# Shaping a Minibinder for a DUF2170 Protein

A phenylalanine begins a short loop on our target, with a methionine and a leucine just before it and a proline just after. The target is a DUF2170 domain-containing protein from Alteromonadaceae, or possibly one domain of it.

Target sequence: MDWDLEKLESLFTDMDDLVVTREKECLLIANQDGLDAWLAISGEQIIVESLLFESSQVKDKAALDHDILSTHMLFPLTTVAISNINGEEYYTAFGALSAQSKAESIQIEVTTLFQNVAAFLDAYETHLK

Starting minibinder, 70 residues: MTDENIDRLAEHLRRVLEENPDAFDVRDDQFLRFLLAFAQSPKGREHLRRMRESDLTPAQREAIDRVLRQ

Co-folded model of the target and the binder:
């Protein structure tokens, strides 16, 4: 399948539990629990990413980073990383798929990302100020 | 890892095992290493003992048992 943002927008619009907004270079996807993510095509990948929190909200970054790295296998299909966005450092959760992925796999990736974001925020709440 | 984190992580672990009967078991070396580290805490070890009472697959149960025998 040759994906573009128009086709991906249609794919997510067909899902009843998501709200999709088209931007110039990405889709903004929101679920009913107040979580959101952006989705874009980047070369041979489709990337979906959600912001978790600013690094400034973390009590002890070294402790959180160790926990993230040592428990990553409990959040399948999702990677937690650190990104600089507009001069601020954020922890982010993202998933990456081949641009050749089936529609169903893309839908699963997005719903799984939202489930993992909710689980991650709950599991590591005590690391936050 | 604090006691509070251990309790929350254990709850997530229970959900993951329940939702993934074909994974997170004795065949996964990375998962076994996580369980060994998790069991270093007395609280983590107690959670693993309790999870054995859950409806686990034989492979998932073997992973926990192997760790508890350490």
């Amino acid at each position: 399948m040759d994906w573009d943002l128009e086709k991906l927008e249609s794919l997510f619009t067909d899902m009843d539990d998501l709200v999709v907004t088209r931007e110039k270079e990405c889709l903004l996807i929101a679920n009913q629990d107040g979580l959101d993510a952006w989705l874009a095509i980047s070369g041979e990948q489709i990337i979906v990413e959600s912001l978790l929190f600013e690094s400034s909200q973390v009590k002890d970054k070294a402790a959180l980073d160790h926990d993230i790295l040592s428990t990553h296998m409990l959040f399948p299909l999702t990677t937690v990383a650190i990104s600089n966005i507009n001069g601020e450092e954020y922890y982010t959760a993202f998933g990456a798929l081949s641009a050749q992925s089936k529609a169903e796999s893309i839908q699963i990736e997005v719903t799984t990302l939202f489930q993992n974001v909710a689980a991650f925020l709950d599991a590591y709440e005590t690391h936050l100020k | 890892m604090t006691d509070e984190n251990i309790d929350r992580l254990a709850e997530h672990l229970r959900r993951v095992l329940e939702e993934n009967p074909d994974a997170f078991d004795v065949r996964d070396d990375q998962f076994l290493r996580f369980l060994l580290a998790f069991a270093q805490s007395p609280k983590g070890r107690e959670h693993l003992r309790r999870m054995r009472e859950s409806d686990l697959t034989p492979a998932q149960r073997e992973a926990i048992d192997r760790v508890l025998r350490q």

All structures and binding outcomes here are computed predictions, not measurements. Each mutant is built on the template, meaning the best design so far. We begin with a binder that has no reliable placement on the target, so its contacts are unknown.

## Mutant 1

Were the binder to carry Arg8 to Ala in helix 1, with Gln30 to Phe and Phe34 to Arg in helix 2, how would it fare? It is predicted to do worse than the template. No trustworthy pose emerges to tell us why.

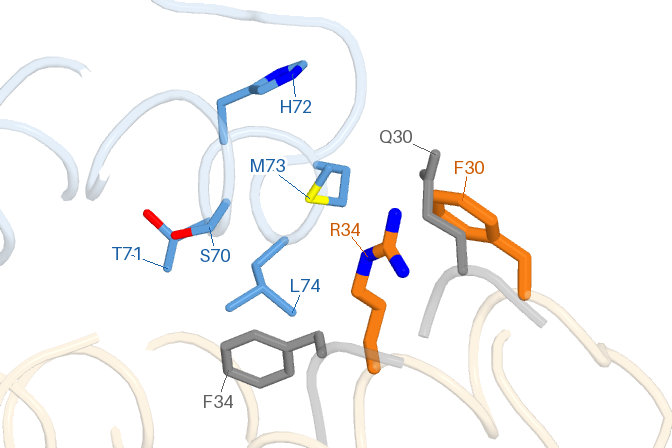
Phe34 to Arg and Gln30 to Phe, with old side chains gray, new ones orange and target Ser70 through Leu74 blue. Here and below, any dashes link polar atoms that lie close in one sampled model; only those that persist from model to model count as bonds in the text.

## Mutant 2

Do Met1 to Gln, at the binder's tip, and Leu9 to Gln, in helix 1, raise, lower or preserve binding? The prediction is that they lower it. Both make a greasy side chain polar, which may cost packing.

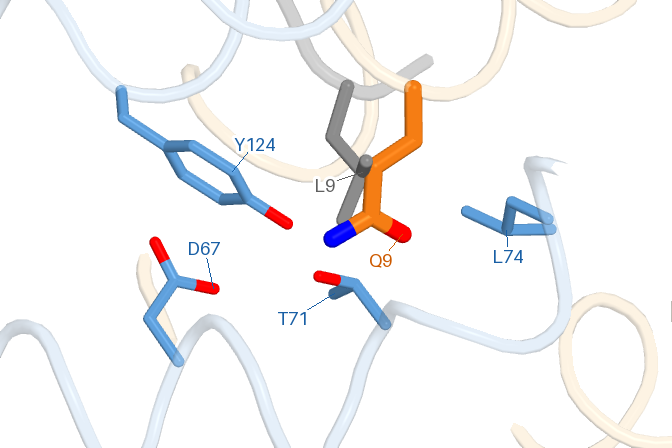
Leu9 to Gln, with target Asp67, Thr71, Leu74 and Tyr124.

## Mutant 3

Does the binder do better with Asn5 to Glu in helix 1, Gln30 to Phe, and Leu68 to Ala in helix 4? No, it is modelled as worse, and its placement stays uncertain.

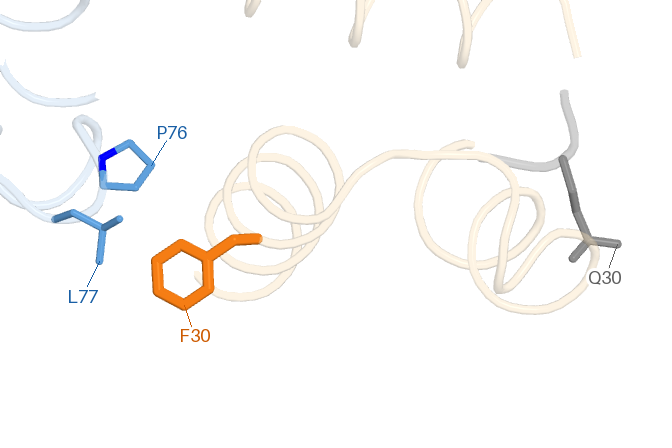
Gln30 to Phe, old binder overlaid on the new pose, with target Pro76 and Leu77.

## Mutant 4

Does pairing His12 to Arg, in helix 1, with Gln30 to Phe sacrifice binding strength? Yes, predicted strength falls. Phe30 keeps appearing in losses, but never alone, so we cannot blame it.

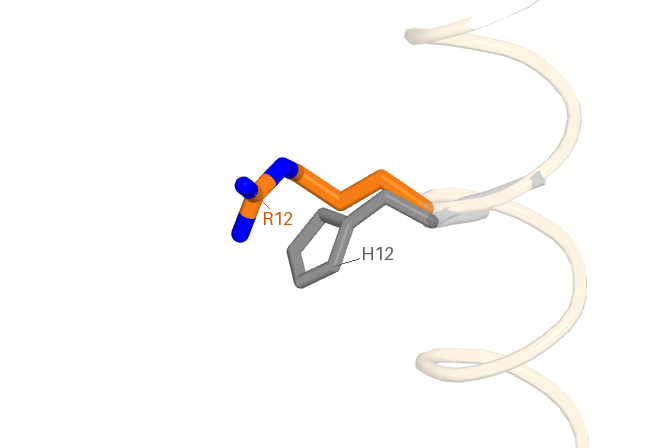
His12 to Arg, old binder overlaid on the new pose, with no target residue near enough to draw.

## Mutant 5

What are Arg8 to Asn and, in helix 2, Phe31 to Trp likely to do to binding? They are expected to diminish it. A charge disappears and a ring grows, but we have no dependable contacts to interpret.

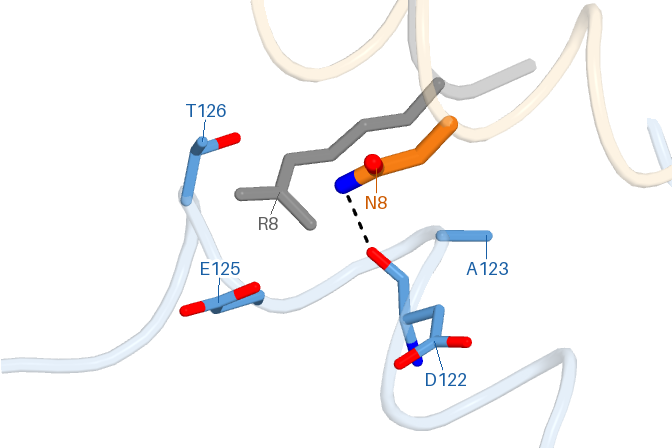
Arg8 to Asn, with target Asp122, Ala123, Glu125 and Thr126.

## Mutant 6

How would Arg8 to Lys, His12 to Val and Phe34 to Lys compare with the template? Worse, the prediction says. The first mutation keeps its charge while the others change chemistry sharply, and the cause remains open.

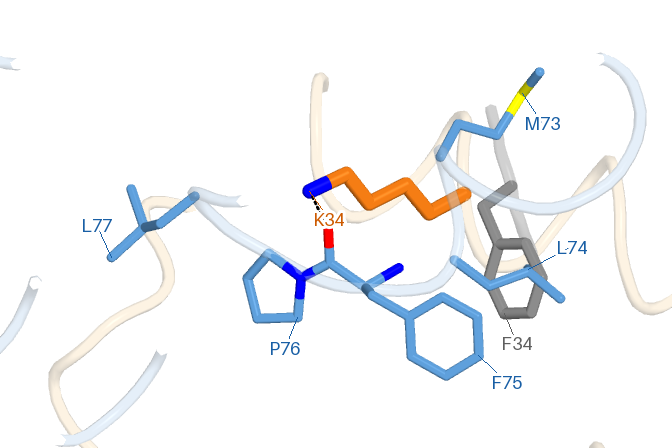
Phe34 to Lys, old binder overlaid on the new pose, with target Met73 through Leu77.

## Mutant 7

Does binding rise, fall or hold with Asp3 to Glu and His12 to Arg in helix 1, plus His47 to Lys in helix 3? Computed binding falls, with no settled pose to explain it.

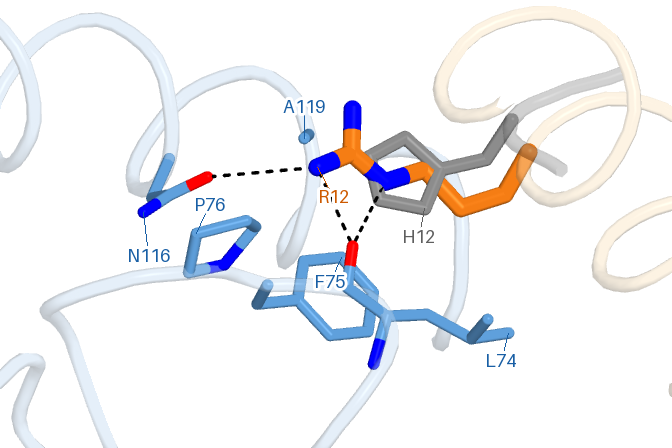
His12 to Arg, with target Leu74, Phe75, Pro76, Asn116 and Ala119.

## Mutant 8

Is binding better with Arg8 to Asn, Leu13 to Trp and Phe34 to His? No, it is predicted to be worse. Tryptophan may fit helix 1 poorly, though that is conjecture.

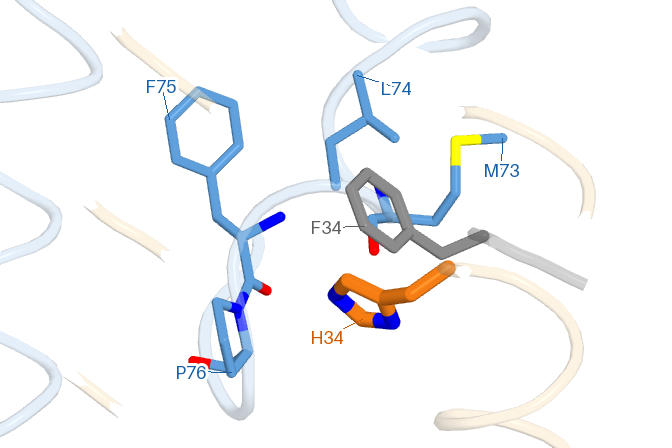
Phe34 to His, old binder overlaid on the new pose, with target Met73 through Pro76.

## Mutant 9

Do Glu4 to Gln, Arg8 to Glu and His12 to Glu give up strength? Yes, modelled binding weakens. Helix 1 becomes more negative, which might disagree with target Asp122 and Glu125, but the pose is too uncertain to say.

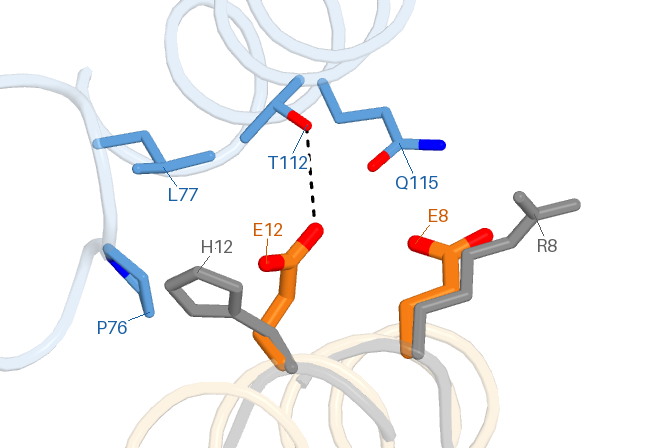
His12 to Glu and Arg8 to Glu, old binder overlaid on the new pose, with target Pro76, Leu77, Thr112 and Gln115.

## Mutant 10

What should we expect from Leu13 to Ile, Phe34 to His and, in the loop between their helices, Phe24 to Arg? Predicted binding diminishes. Losing two hydrophobic rings may matter, though no reliable structure shows it.

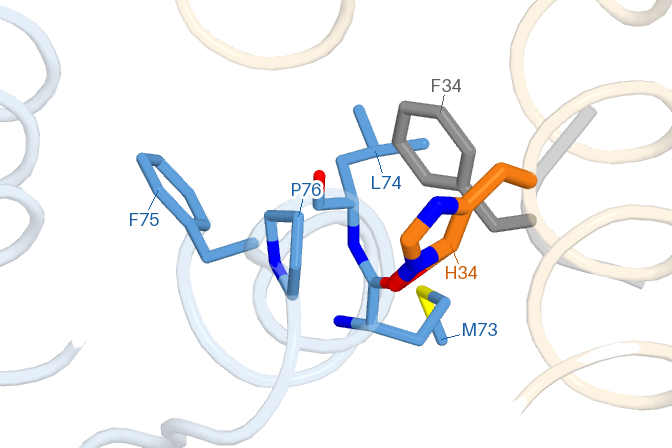
Phe34 to His, old binder overlaid on the new pose, with target Met73 through Pro76.

## Mutant 11

How would the binder fare with two bulkier residues on helix 1, Leu9 to Phe and His12 to Tyr? It is computed to fare worse, again without a clear placement. The starting design remains our template.

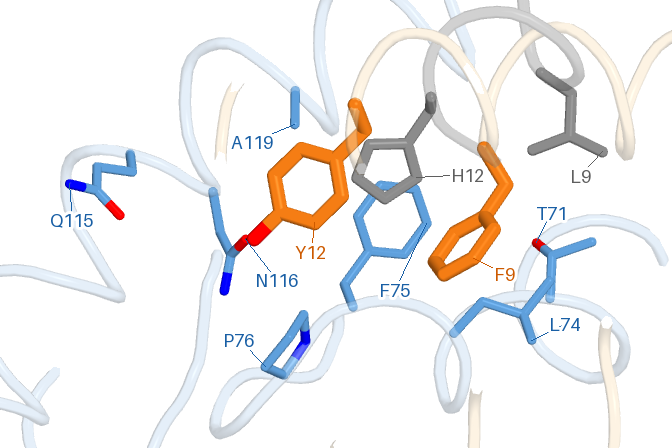
His12 to Tyr and Leu9 to Phe, with target residues including Leu74, Phe75, Gln115 and Asn116.

## Mutant 12

Do Arg8 to Lys and Phe24 to Tyr, both conservative swaps, raise, lower or preserve binding? They are predicted to raise it, and this mutant becomes the template.

Now we have a pose to read. Binder Lys8 lies against target Asp122 and Ala123 and forms salt bridges with Asp122 and Glu125. Binder Tyr24 rests on target Met73 and Leu74 and hydrogen-bonds to the Met73 backbone. Tyrosine's added hydroxyl plausibly anchors the loop while lysine holds the acidic patch. We cannot divide the credit, and Lys8 did not rescue mutant 6.

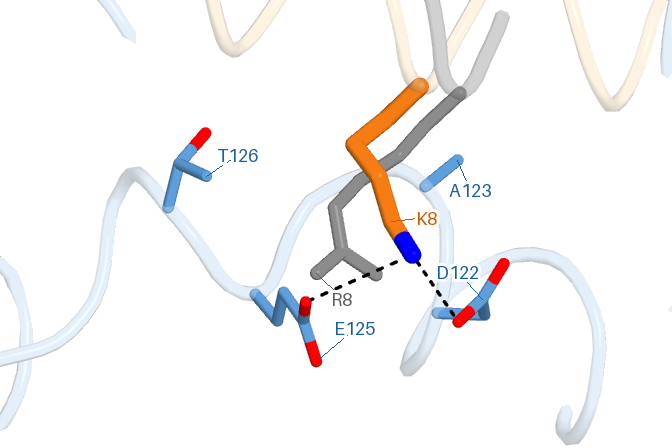
Arg8 to Lys, with target Asp122, Ala123, Glu125 and Thr126.

## Mutant 13

Take Asn20 to Met in the loop, with Phe34 to Ala and Ala37 to Phe in helix 2. Binder Phe34 leans on target Met73 and Leu74, while the other two make no consistent contact. What is likely to happen? Predicted binding improves greatly, and all three mutations enter the template.

Met20 reaches target Thr112 and Gln115, Phe37 covers target Thr71 and Leu74, and Ala34 only grazes Met73 and Leu74. Elsewhere, binder Met1 gains target Tyr124, Leu9 gains target Phe75, and His12 leaves target Leu74 and hydrogen-bonds to Asn116. Binder Glu4 loses target Thr126, and Glu11 no longer sits near the like charge of target Asp122. Moving the ring one helical turn, together with the new methionine, may seat the whole binder better.

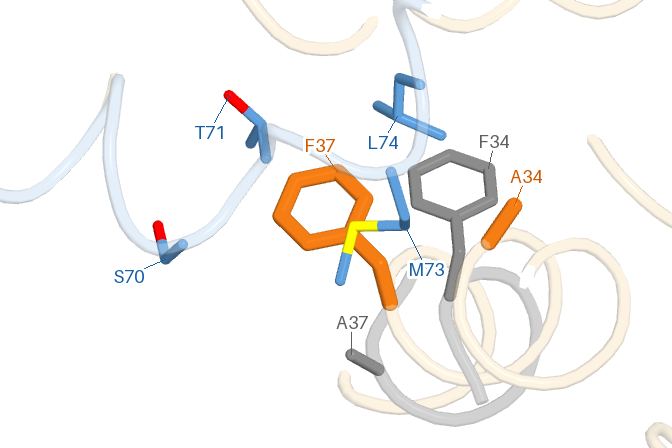
Phe34 to Ala and Ala37 to Phe, old binder overlaid on the new pose, with target Ser70, Thr71, Met73 and Leu74.

## Mutant 14

Consider Lys8 to Ile and, in the loop, Ala23 to Ile. Lys8 pairs with target Asp122 and Glu125, and Ala23 touches target Pro76. How would this mutant fare? Worse, by prediction, so the template stays.

Ile8 still meets target Asp122 and Ala123 but cannot form salt bridges, while Ile23 adds target Leu77. Binder Asn5 loses target Tyr124, and Met20 loses target Gln115. The missing charge probably outweighs the extra loop packing, even though binder Glu4 is no longer close to target Glu125.

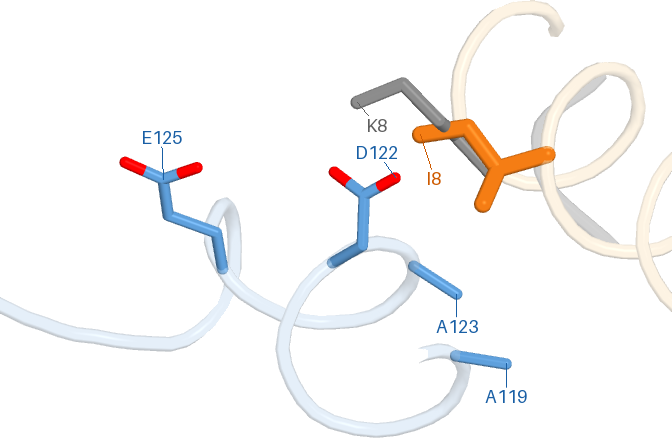
Lys8 to Ile, with target Ala119, Asp122, Ala123 and Glu125.

## Mutant 15

Now take Asn5 to Glu, Arg27 to Asp and Leu56 to Ile. Asn5 touches target Tyr124 and hydrogen-bonds to Thr126 and the Ala123 backbone; the other two sit in loops with no lasting target contact. Does the binder bind better? Yes, it is predicted to, and this becomes the template.

Glu5 keeps only the Thr126 bond and approaches the like charge of target Asp67. Asp27 and Ile56 still do not engage the target. Binder His12 gains a hydrogen bond to target Gln115, which may help, but the contacts do not readily explain the gain.

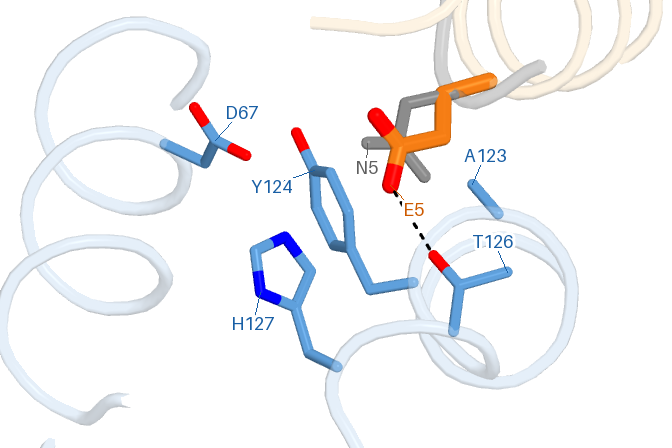
Asn5 to Glu, with target Asp67, Ala123, Tyr124, Thr126 and His127.

## Mutant 16

Consider Glu5 to Thr and Phe37 to Ile. Glu5 bonds to target Thr126 near Asp67, and Phe37 rests on target Thr71 and Leu74. Is strength sacrificed? Yes, predicted binding drops steeply, and the template stays.

Thr5 bonds to the target's Ala123 backbone and touches Tyr124, Ile37 meets target Thr71, Met73 and Leu74, and binder Leu13 gains Leu74. However, binder Met1 loses target Tyr124, and His12 loses both its bond and its packing with target Gln115. A branched side chain may replace the flat ring poorly and shift the binder, but either mutation could be responsible.

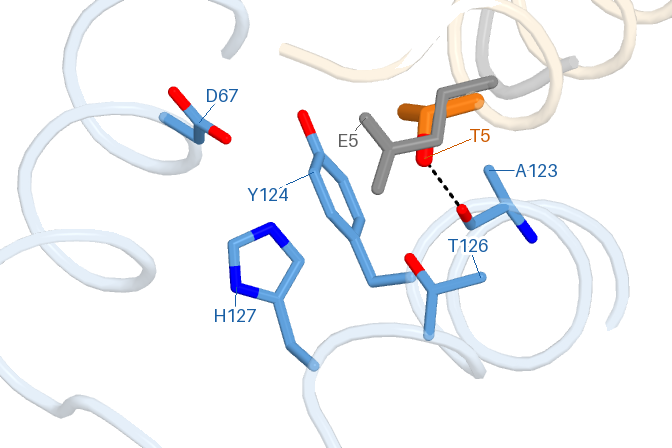
Glu5 to Thr, with target Asp67, Ala123, Tyr124, Thr126 and His127.

## What does this target want?

The best design is mutant 15, predicted to bind far better than the start, with a confidently modelled interface.

Its sequence: MTDEEIDKLAEHLRRVLEEMPDAYDVDDDQFLRALLFFAQSPKGREHLRRMRESDITPAQREAIDRVLRQ

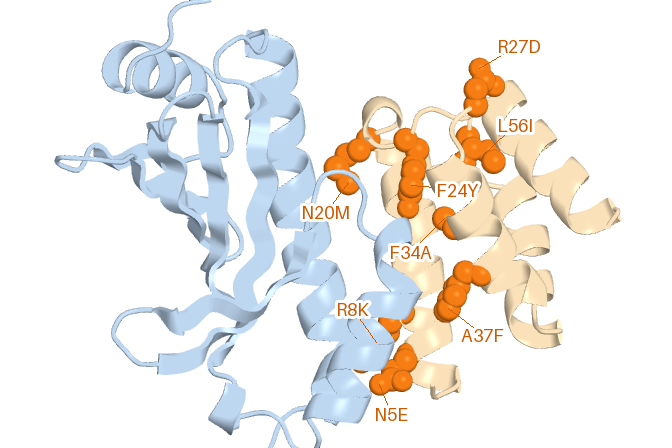
The final complex, target pale blue and binder pale orange, with side chains that differ from the start as orange spheres.

The predictions favor hydrophobic cover for the target's Met73 through Pro76. Binder Leu9, Phe37 and Phe38 gather around target Leu74, a small Ala34 meets Met73, and Ala23 meets Pro76. Binder Met20 extends the packing to target Thr112 and Gln115.

They also favor polar anchors around that patch. Binder Tyr24 hydrogen-bonds to the backbone of target Met73 and Leu74. His12 bonds to target Gln115, Asn116 and the Leu74 backbone, and Lys8 offers a positive charge to target Asp122 and Glu125.

What should we avoid? The predictions disfavor designs that remove the positive charge at binder position 8, replace Leu9 or His12, or combine Thr5 with Ile37. Every mutation came with others, so each single-position lesson remains an inference.